Target, a methylated-DNA-[protein]-cysteine S-methyltransferase DNA binding domain-containing protein from Microbacteriaceae: MDEDFIEGVHAVVEGVPPGHVIAYSQVAALIGSRSARGVGRVMRYYGSALPWWRVVRSDGVVPAERAARAAAHYDAEGTPYTVTANGLRLGRAAFTD

Starting nanobody, numbered sequentially along the chain: QVQLVESGGGLVQAGGSLRLSCTASGRTDSIFVMAWFRQAPGKERDRVSAIVWSTGYTWYHDSVKGRFTISRDNAKNTVYLQMNSLKPEDTAVYYCAALTWSFGLGGGLYGYWGQGTQVTVSS

A model of the two together, with the target as the first chain:
Amino acid sequence: MDEDFIEGVHAVVEGVPPGHVIAYSQVAALIGSRSARGVGRVMRYYGSALPWWRVVRSDGVVPAERAARAAAHYDAEGTPYTVTANGLRLGRAAFTD
Amino acid sequence: QVQLVESGGGLVQAGGSLRLSCTASGRTDSIFVMAWFRQAPGKERDRVSAIVWSTGYTWYHDSVKGRFTISRDNAKNTVYLQMNSLKPEDTAVYYCAALTWSFGLGGGLYGYWGQGTQVTVSS
């Protein structure tokens, strides 16, 4: 994987403050890429110190296997979400400035 | 809400330089990314450069790498685009845009735009 791509993902994700989230596709777009999957790979393999819970799917869904750990972070940071049958979903209030 | 005001456009000879400025006001603490776009007649609006406000990460379109430099002045809530070695192909209306904190469900990437400033590069 391209080192510039990895560095770009890190720099964008590190810039997301508590209480806010960004979609994988938005991270990709900011660094000039169409590869949301590539962003996910960077998060998985190179992002152990990154705030992984602040990077979500564009539909706002966090799947069940990650939901409890993500919710703990959202509670601590004041990020709005609701619990769903399949995990959790980020609240609309996280979308407005 | 955020308001953006561009300045610095004009007419310049090929090989010349211009510096664009964009000053943000309002809820500027909500800004995540500032970017410059340009739109030539009959063409779509393209992103030229962007800067992540908090980390300083910069991105450039390949057509401007090595010639254009984006920078920021946090104290003035201002982003700059230094355009060197200008070519006739750089002729366009240049827009400042801001990406603010939002979750983006169904929304676009940039929610706030300036009115644009004309850059014309003569041969």

All structures and binding effects described here are computed predictions, and none has been checked by experiment.

## Trial 1: T55K/L105F

In the starting design, our first reference, the binder's Thr55 in CDR2 hydrogen-bonds to the backbone of target Ala11 and rests against Glu14. Its Leu105 in CDR3 contacts target Phe95. With T55K/L105F, predicted affinity decreases.

Lys55 forms a salt bridge with Glu14 and Phe105 adds target Gln26, but the Ala11 hydrogen bond disappears, as does the contact of binder Phe32 with target Ile22. These losses may outweigh an exposed salt bridge, which competes with water.

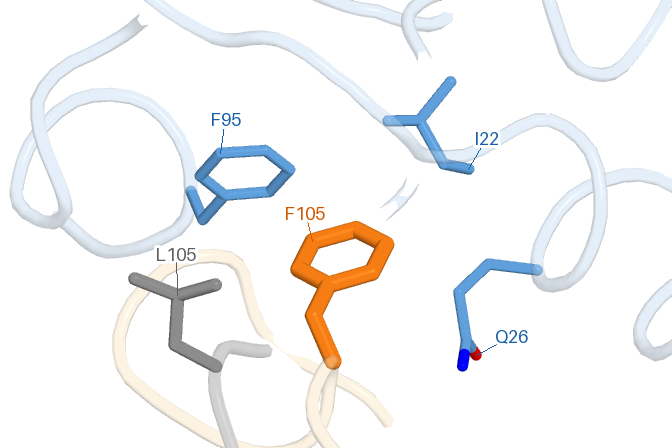
L105F near target Ile22, Gln26 and Phe95, with the old side chain gray, the new one orange and target residues blue. In every panel, a dashed line is a polar contact in that particular model; the text follows the consensus of the predictions, so the two can differ.

## Trial 2: S54D/L105H

The binder's Ser54 in CDR2 hydrogen-bonds to the backbone of target Gly15, while Leu105 leans on target Phe95. Predicted affinity falls when both are replaced.

Asp54 only grazes Gly15, and His105 contacts target Asp97 instead. Aspartate normally cannot donate a hydrogen bond as serine does, though either substitution could be responsible.

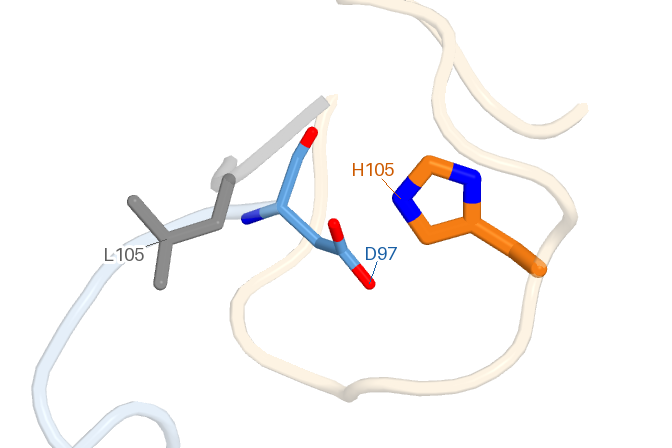
L105H beside target Asp97.

## Trial 3: S54Q/F103V

This pair alters the binder's Ser54, bonded to target Gly15, and Phe103 in CDR3, which just brushes target Phe95. Predicted affinity is essentially unchanged, and the reference stays.

Gln54 lies against Gly15 without the hydrogen bond, and Val103 skims target Arg92, Phe95 and Asp97. Neither the serine's bond nor the ring at 103 appears essential.

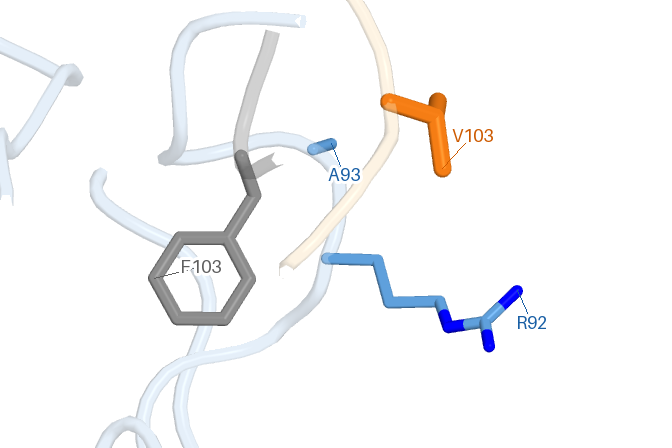
F103V near target Arg92 and Ala93.

## Trial 4: Y110K

The binder's Tyr110 in CDR3 makes only glancing contact with target Leu30. Lysine here increases predicted affinity, and this design becomes the reference.

Lys110 has no stable partner, but the binder repositions, bringing its Trp101 against target Val21 and its Leu109 against target Ile22. The benefit is probably indirect, arising from better hydrophobic packing elsewhere in the loop.

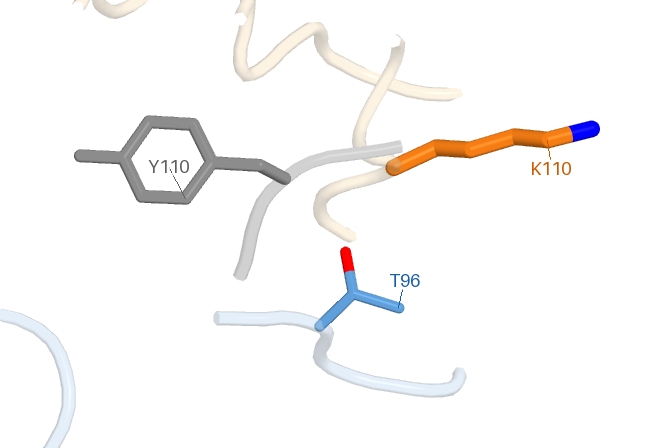
Y110K near target Thr96.

## Trial 5: F32E

The binder's Phe32 in CDR1 sits against target Gly15, Val16, Ile22 and Leu30. With glutamate in its place, predicted affinity decreases sharply.

The variant has no reliably modeled binding position. A likely explanation is that this nonpolar patch needs a large hydrophobic side chain and offers nothing to compensate a buried charge.

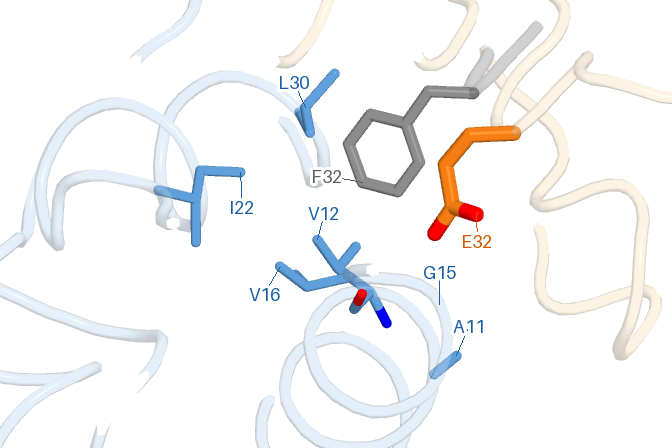
F32E with target Ala11, Val12, Gly15, Val16, Ile22 and Leu30.

## Trial 6: G107S/K110F

In CDR3, the backbone of binder Gly107 hydrogen-bonds to target His20, while Lys110 has no persistent contact. The two substitutions lower predicted affinity.

Ser107 merely approaches target Asp97, and Phe110 finds no steady partner. The binder shifts, its Leu99 meeting target Leu30 while its Leu109 leaves target Ile22. Restoring a ring at 110 may undo the earlier rearrangement, but losing the His20 bond could also matter.

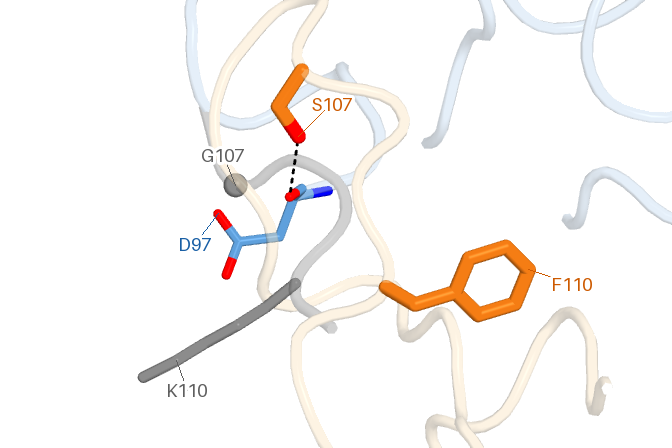
G107S/K110F near target Asp97.

## Trial 7: F32V/W101L

The binder's Phe32 covers target Gly15, Val16, Ile22 and Leu30, and its Trp101 in CDR3 covers target Val16, Pro17, His20 and Val21. A large decrease in predicted affinity follows their replacement.

No dependable complex emerges. Valine and leucine are still hydrophobic, so size and shape probably matter too, although the two effects cannot be separated.

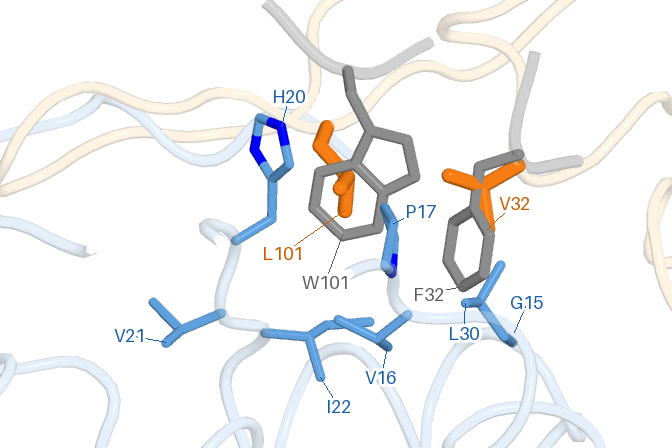
F32V/W101L on the reference's pose, with target Gly15, Val16, Pro17, His20, Val21, Ile22 and Leu30.

## Trial 8: L105G/G107Y

In the reference, binder Leu105 touches target Pro80, and the backbone of binder Gly107 bonds to target His20. Predicted affinity increases with L105G/G107Y, making this the new reference.

The binder settles differently. Tyr107 lies against target Val21, Ala23 and Ser58, hydrogen-bonds to the Ser58 backbone, and pairs its own backbone with target Gly91. Binder Gly106 forms backbone bonds with target Gly19 and Val21, and binder Ser102 reaches target Phe95. Binder Phe32 and Trp101 give up target Val16 and Val21, respectively.

Gly105 makes only light contacts. Its flexibility may let the loop lie close enough for tyrosine to anchor it, but neither substitution is tested alone.

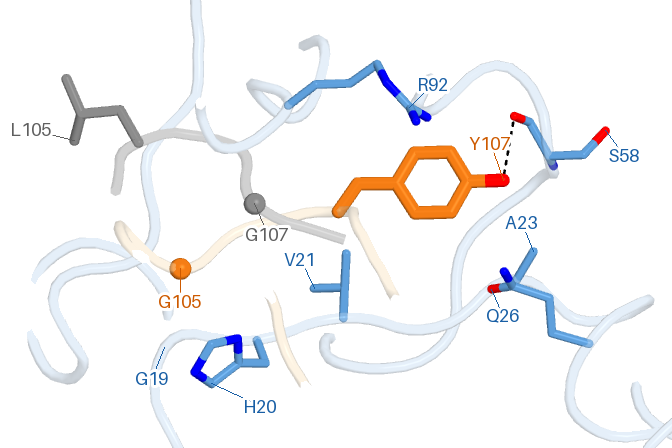
L105G/G107Y among target Gly19, His20, Val21, Ala23, Gln26, Ser58 and Arg92.

## Trial 9: Y57E

The binder's Tyr57 in CDR2 lies across the target's helical residues Gly8, Ala11, Val12 and Ile31. Y57E decreases predicted affinity steeply.

The binder can no longer be placed with confidence. Small side chains on a helix leave room for a flat ring, and a charged glutamate is probably a poor cover for that nonpolar surface.

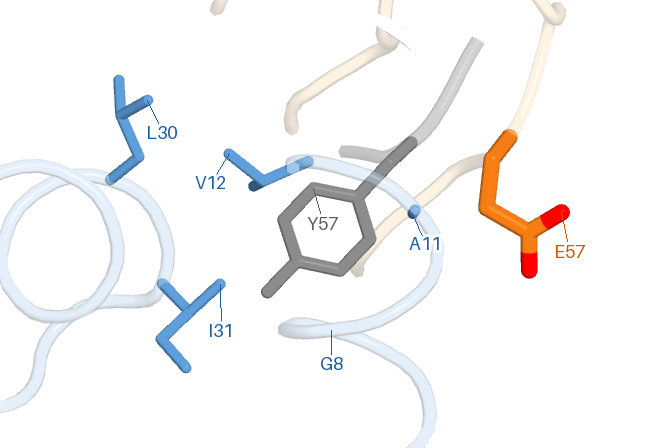
Y57E with target Gly8, Ala11, Val12, Leu30 and Ile31.

## Trial 10: T58K/L109F

The binder's Thr58 in CDR2 has no lasting target contact, and its Leu109 in CDR3 rests on target Ile22. Together the substitutions raise predicted affinity, and both are carried into the reference.

Lys58 likewise finds no partner, while Phe109 spans Ile22 and target Gln26. Three hydrogen bonds appear: binder Ser102 to target His20, binder Tyr107 to target Ala93, and binder Tyr112 to target Asp97. The larger ring may help seat CDR3, though a contribution from Lys58 cannot be excluded.

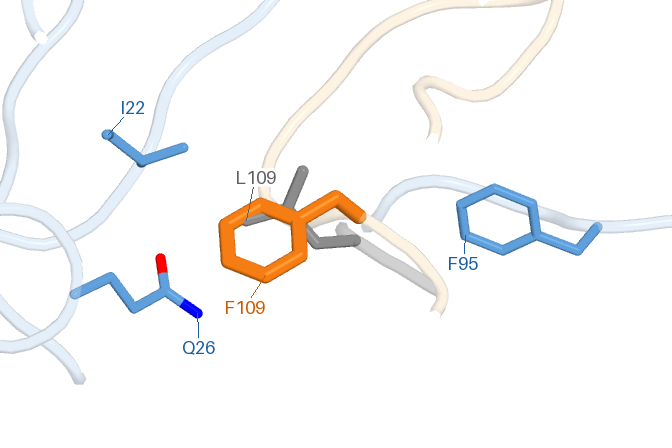
L109F near target Ile22, Gln26 and Phe95.

## Trial 11: Y112F

The binder's Tyr112 in CDR3 both touches and hydrogen-bonds to target Asp97. Removing its hydroxyl with Y112F decreases predicted affinity.

Phe112 keeps no regular contact, and the bond from binder Ser102 to target His20 also goes. The hydroxyl seems to hold Asp97 and help steady the rest of the loop.

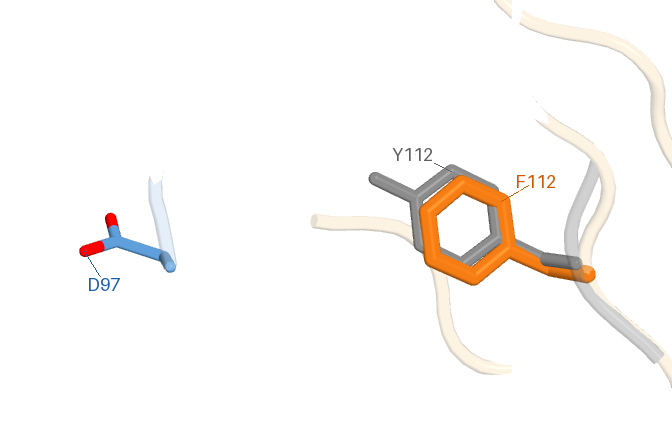
Y112F beside target Asp97.

## Trial 12: L99K

The binder's Leu99, near the start of CDR3, scarcely reaches target Leu30. Predicted affinity drops substantially with lysine here.

Lys99 makes only faint contact with target Asp97, which loses its salt bridge to binder Lys110 and its hydrogen bond to binder Tyr112. Leucine may therefore support the loop's shape despite contributing little direct contact.

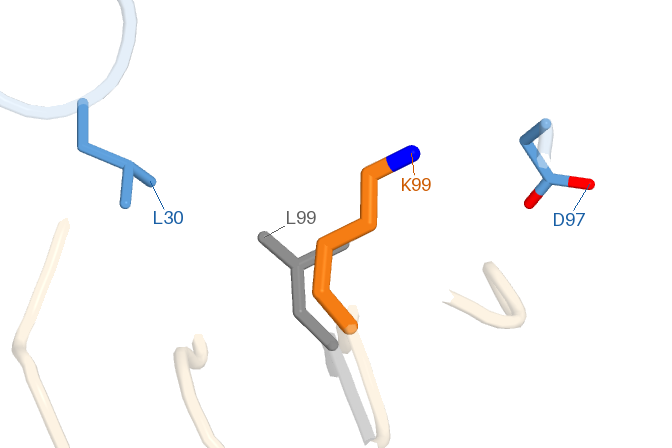
L99K with target Leu30 and Asp97.

## Trial 13: G104T/G106V

In CDR3, binder Gly104 brushes target Gly78 and Pro80, and binder Gly106 makes backbone bonds with target Gly19 and Val21. The result is a large decrease in predicted affinity.

Thr104 grazes target Ala93 and Phe95. Val106 keeps the Val21 bond and meets target Thr79, Pro80 and Gly91, but loses the Gly19 bond. Binder Ser102 releases target His20 and Phe95, and binder Tyr107 leaves target Ala23. Branched side chains restrict backbone angles, so one or both probably distort the loop.

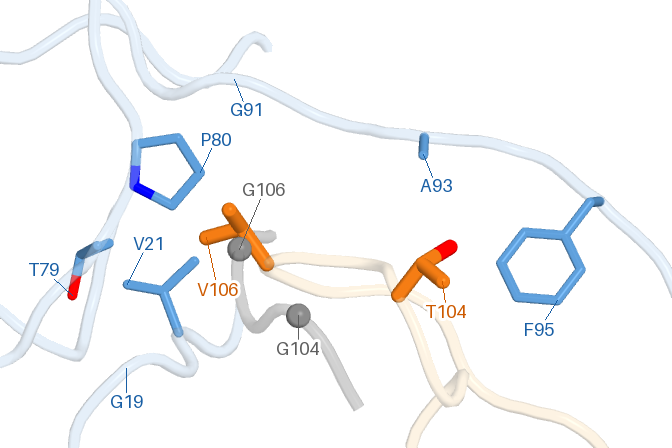
G104T/G106V among target Gly19, Val21, Thr79, Pro80, Gly91, Ala93 and Phe95.

## Trial 14: F109Q

The binder's Phe109 lies against target Ile22 and Gln26. Glutamine leaves predicted affinity about the same, and the reference keeps phenylalanine.

Gln109 hydrogen-bonds to Gln26 and to the backbone of target Val21. These bonds apparently compensate for the lost packing, suggesting that the site accepts either chemistry.

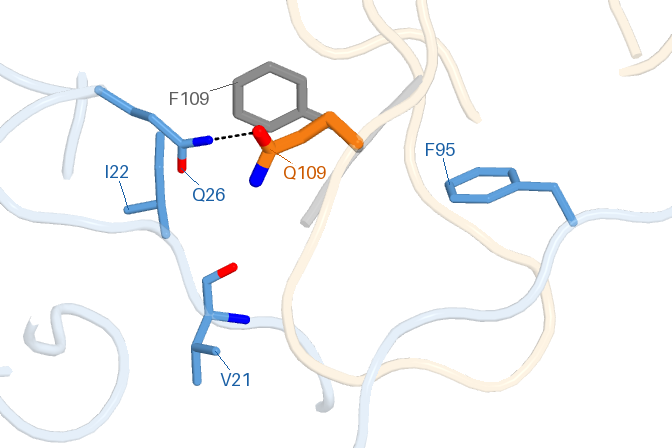
F109Q with target Val21, Ile22, Gln26 and Phe95.

## Trial 15: W59Y/L99I

The binder's Trp59 in CDR2 rests on target Ile31 and Gly32 and hydrogen-bonds to the Ile31 backbone, while Leu99 lightly touches target Leu30. Predicted affinity decreases markedly with this pair.

Tyr59 preserves the packing but not the hydrogen bond, and Ile99 grazes Leu30 as before. The missing bond may contribute, as may altered loop support at 99, but the contacts alone hardly explain so large a drop.

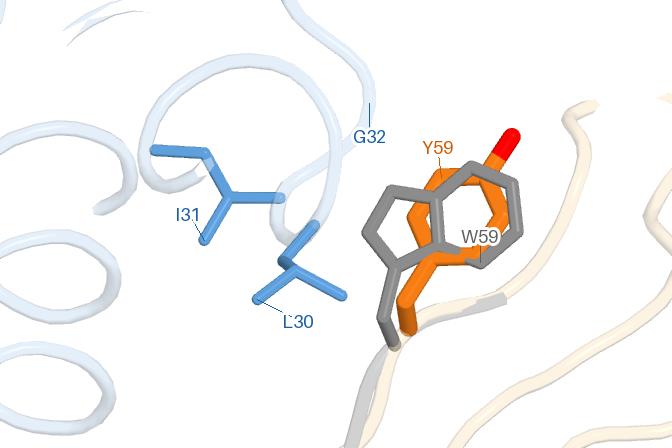
W59Y beside target Leu30, Ile31 and Gly32.

## Trial 16: Y112R

The binder's Tyr112 hydrogen-bonds to target Asp97 and lies against it. Arginine brings a steep decrease in predicted affinity.

Arg112 forms a salt bridge with Asp97, but binder Lys110 loses its own. Binder Ser102 and Tyr107 also lose target His20 and Gly60, respectively. Arginine seems to displace an existing partner, whereas tyrosine can share Asp97 with the lysine.

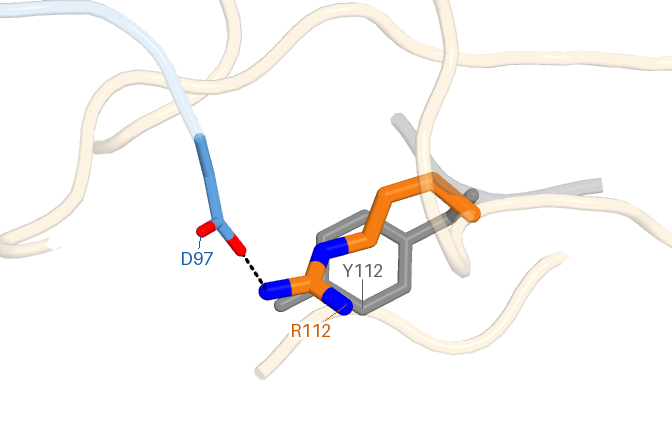
Y112R beside target Asp97.

## Trial 17: G108R/F109Y

In CDR3, binder Gly108 makes a backbone bond with target Val21, and binder Phe109 contacts target Ile22 and Gln26. Predicted affinity falls a long way with these substitutions.

Arg108 reaches target Phe95 but loses the backbone bond and sits near the positive charge of target Arg92. Tyr109 keeps the packing and bonds to the Val21 backbone. Binder Arg27 gains a salt bridge with target Asp97, while binder Gln1, Ser102 and Tyr107 lose contacts. Repulsion and loop distortion at 108 are plausible causes, though neither substitution is isolated.

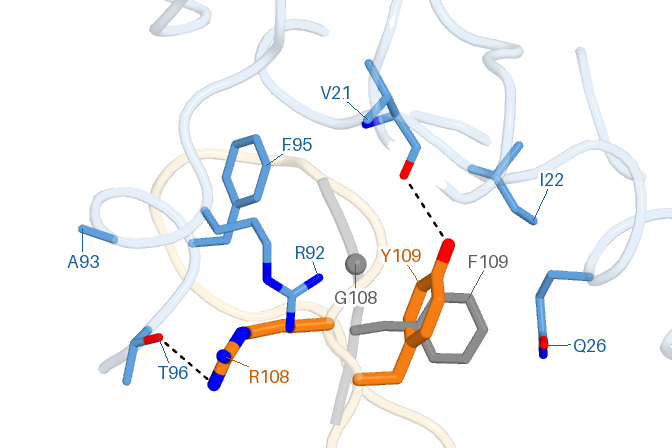
G108R/F109Y among target Val21, Ile22, Gln26, Arg92, Ala93, Phe95 and Thr96.

## What the target favors

The best design comes from trial 10 and carries T58K/L105G/G107Y/L109F/Y110K. Its interface is confidently modeled, and its predicted affinity is far above that of the start.

Final sequence: QVQLVESGGGLVQAGGSLRLSCTASGRTDSIFVMAWFRQAPGKERDRVSAIVWSTGYKWYHDSVKGRFTISRDNAKNTVYLQMNSLKPEDTAVYYCAALTWSFGGGYGFKGYWGQGTQVTVSS

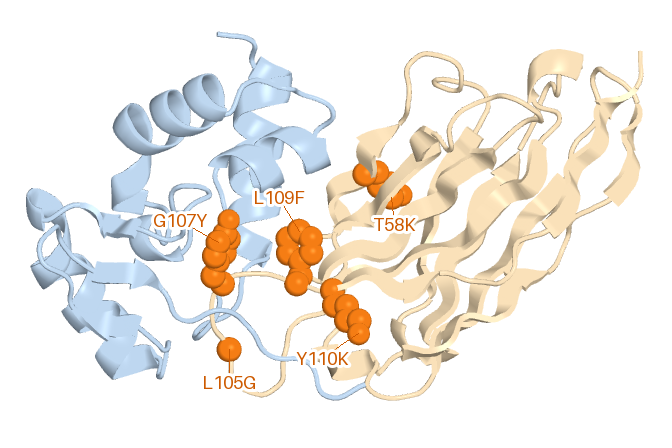
The final complex, with the target pale blue, the binder pale orange and side chains that differ from the start as orange spheres.

The predictions favor large aromatic side chains over the target's nonpolar surface: binder Phe32 on target Ile22 and Leu30, Tyr57 on target Gly8, Ala11 and Ile31, and Trp101 on target Val16, Pro17 and His20. They also favor keeping the bonds from binder Thr55 and Trp59 to the target backbone, although those residues change only in pairs. Binder Val33 and Arg47 contact target Leu30 but are never varied.

In CDR3, the models prefer a glycine-rich stretch that pairs with the backbone of target Gly19 and Val21, anchored by binder Tyr107 near target Ser58. Binder position 109 accepts phenylalanine or glutamine, and Lys110 and Tyr112 together hold target Asp97.

The predictions argue against acidic residues at binder positions 32 and 57, shrinking Phe32 and Trp101 together, and replacing Leu99 or Tyr112. They also disfavor the variants that add bulk at Gly104, Gly106 and Gly108, including a positive charge near target Arg92. An extra salt bridge is not expected to help when it costs the contacts that seat the loops.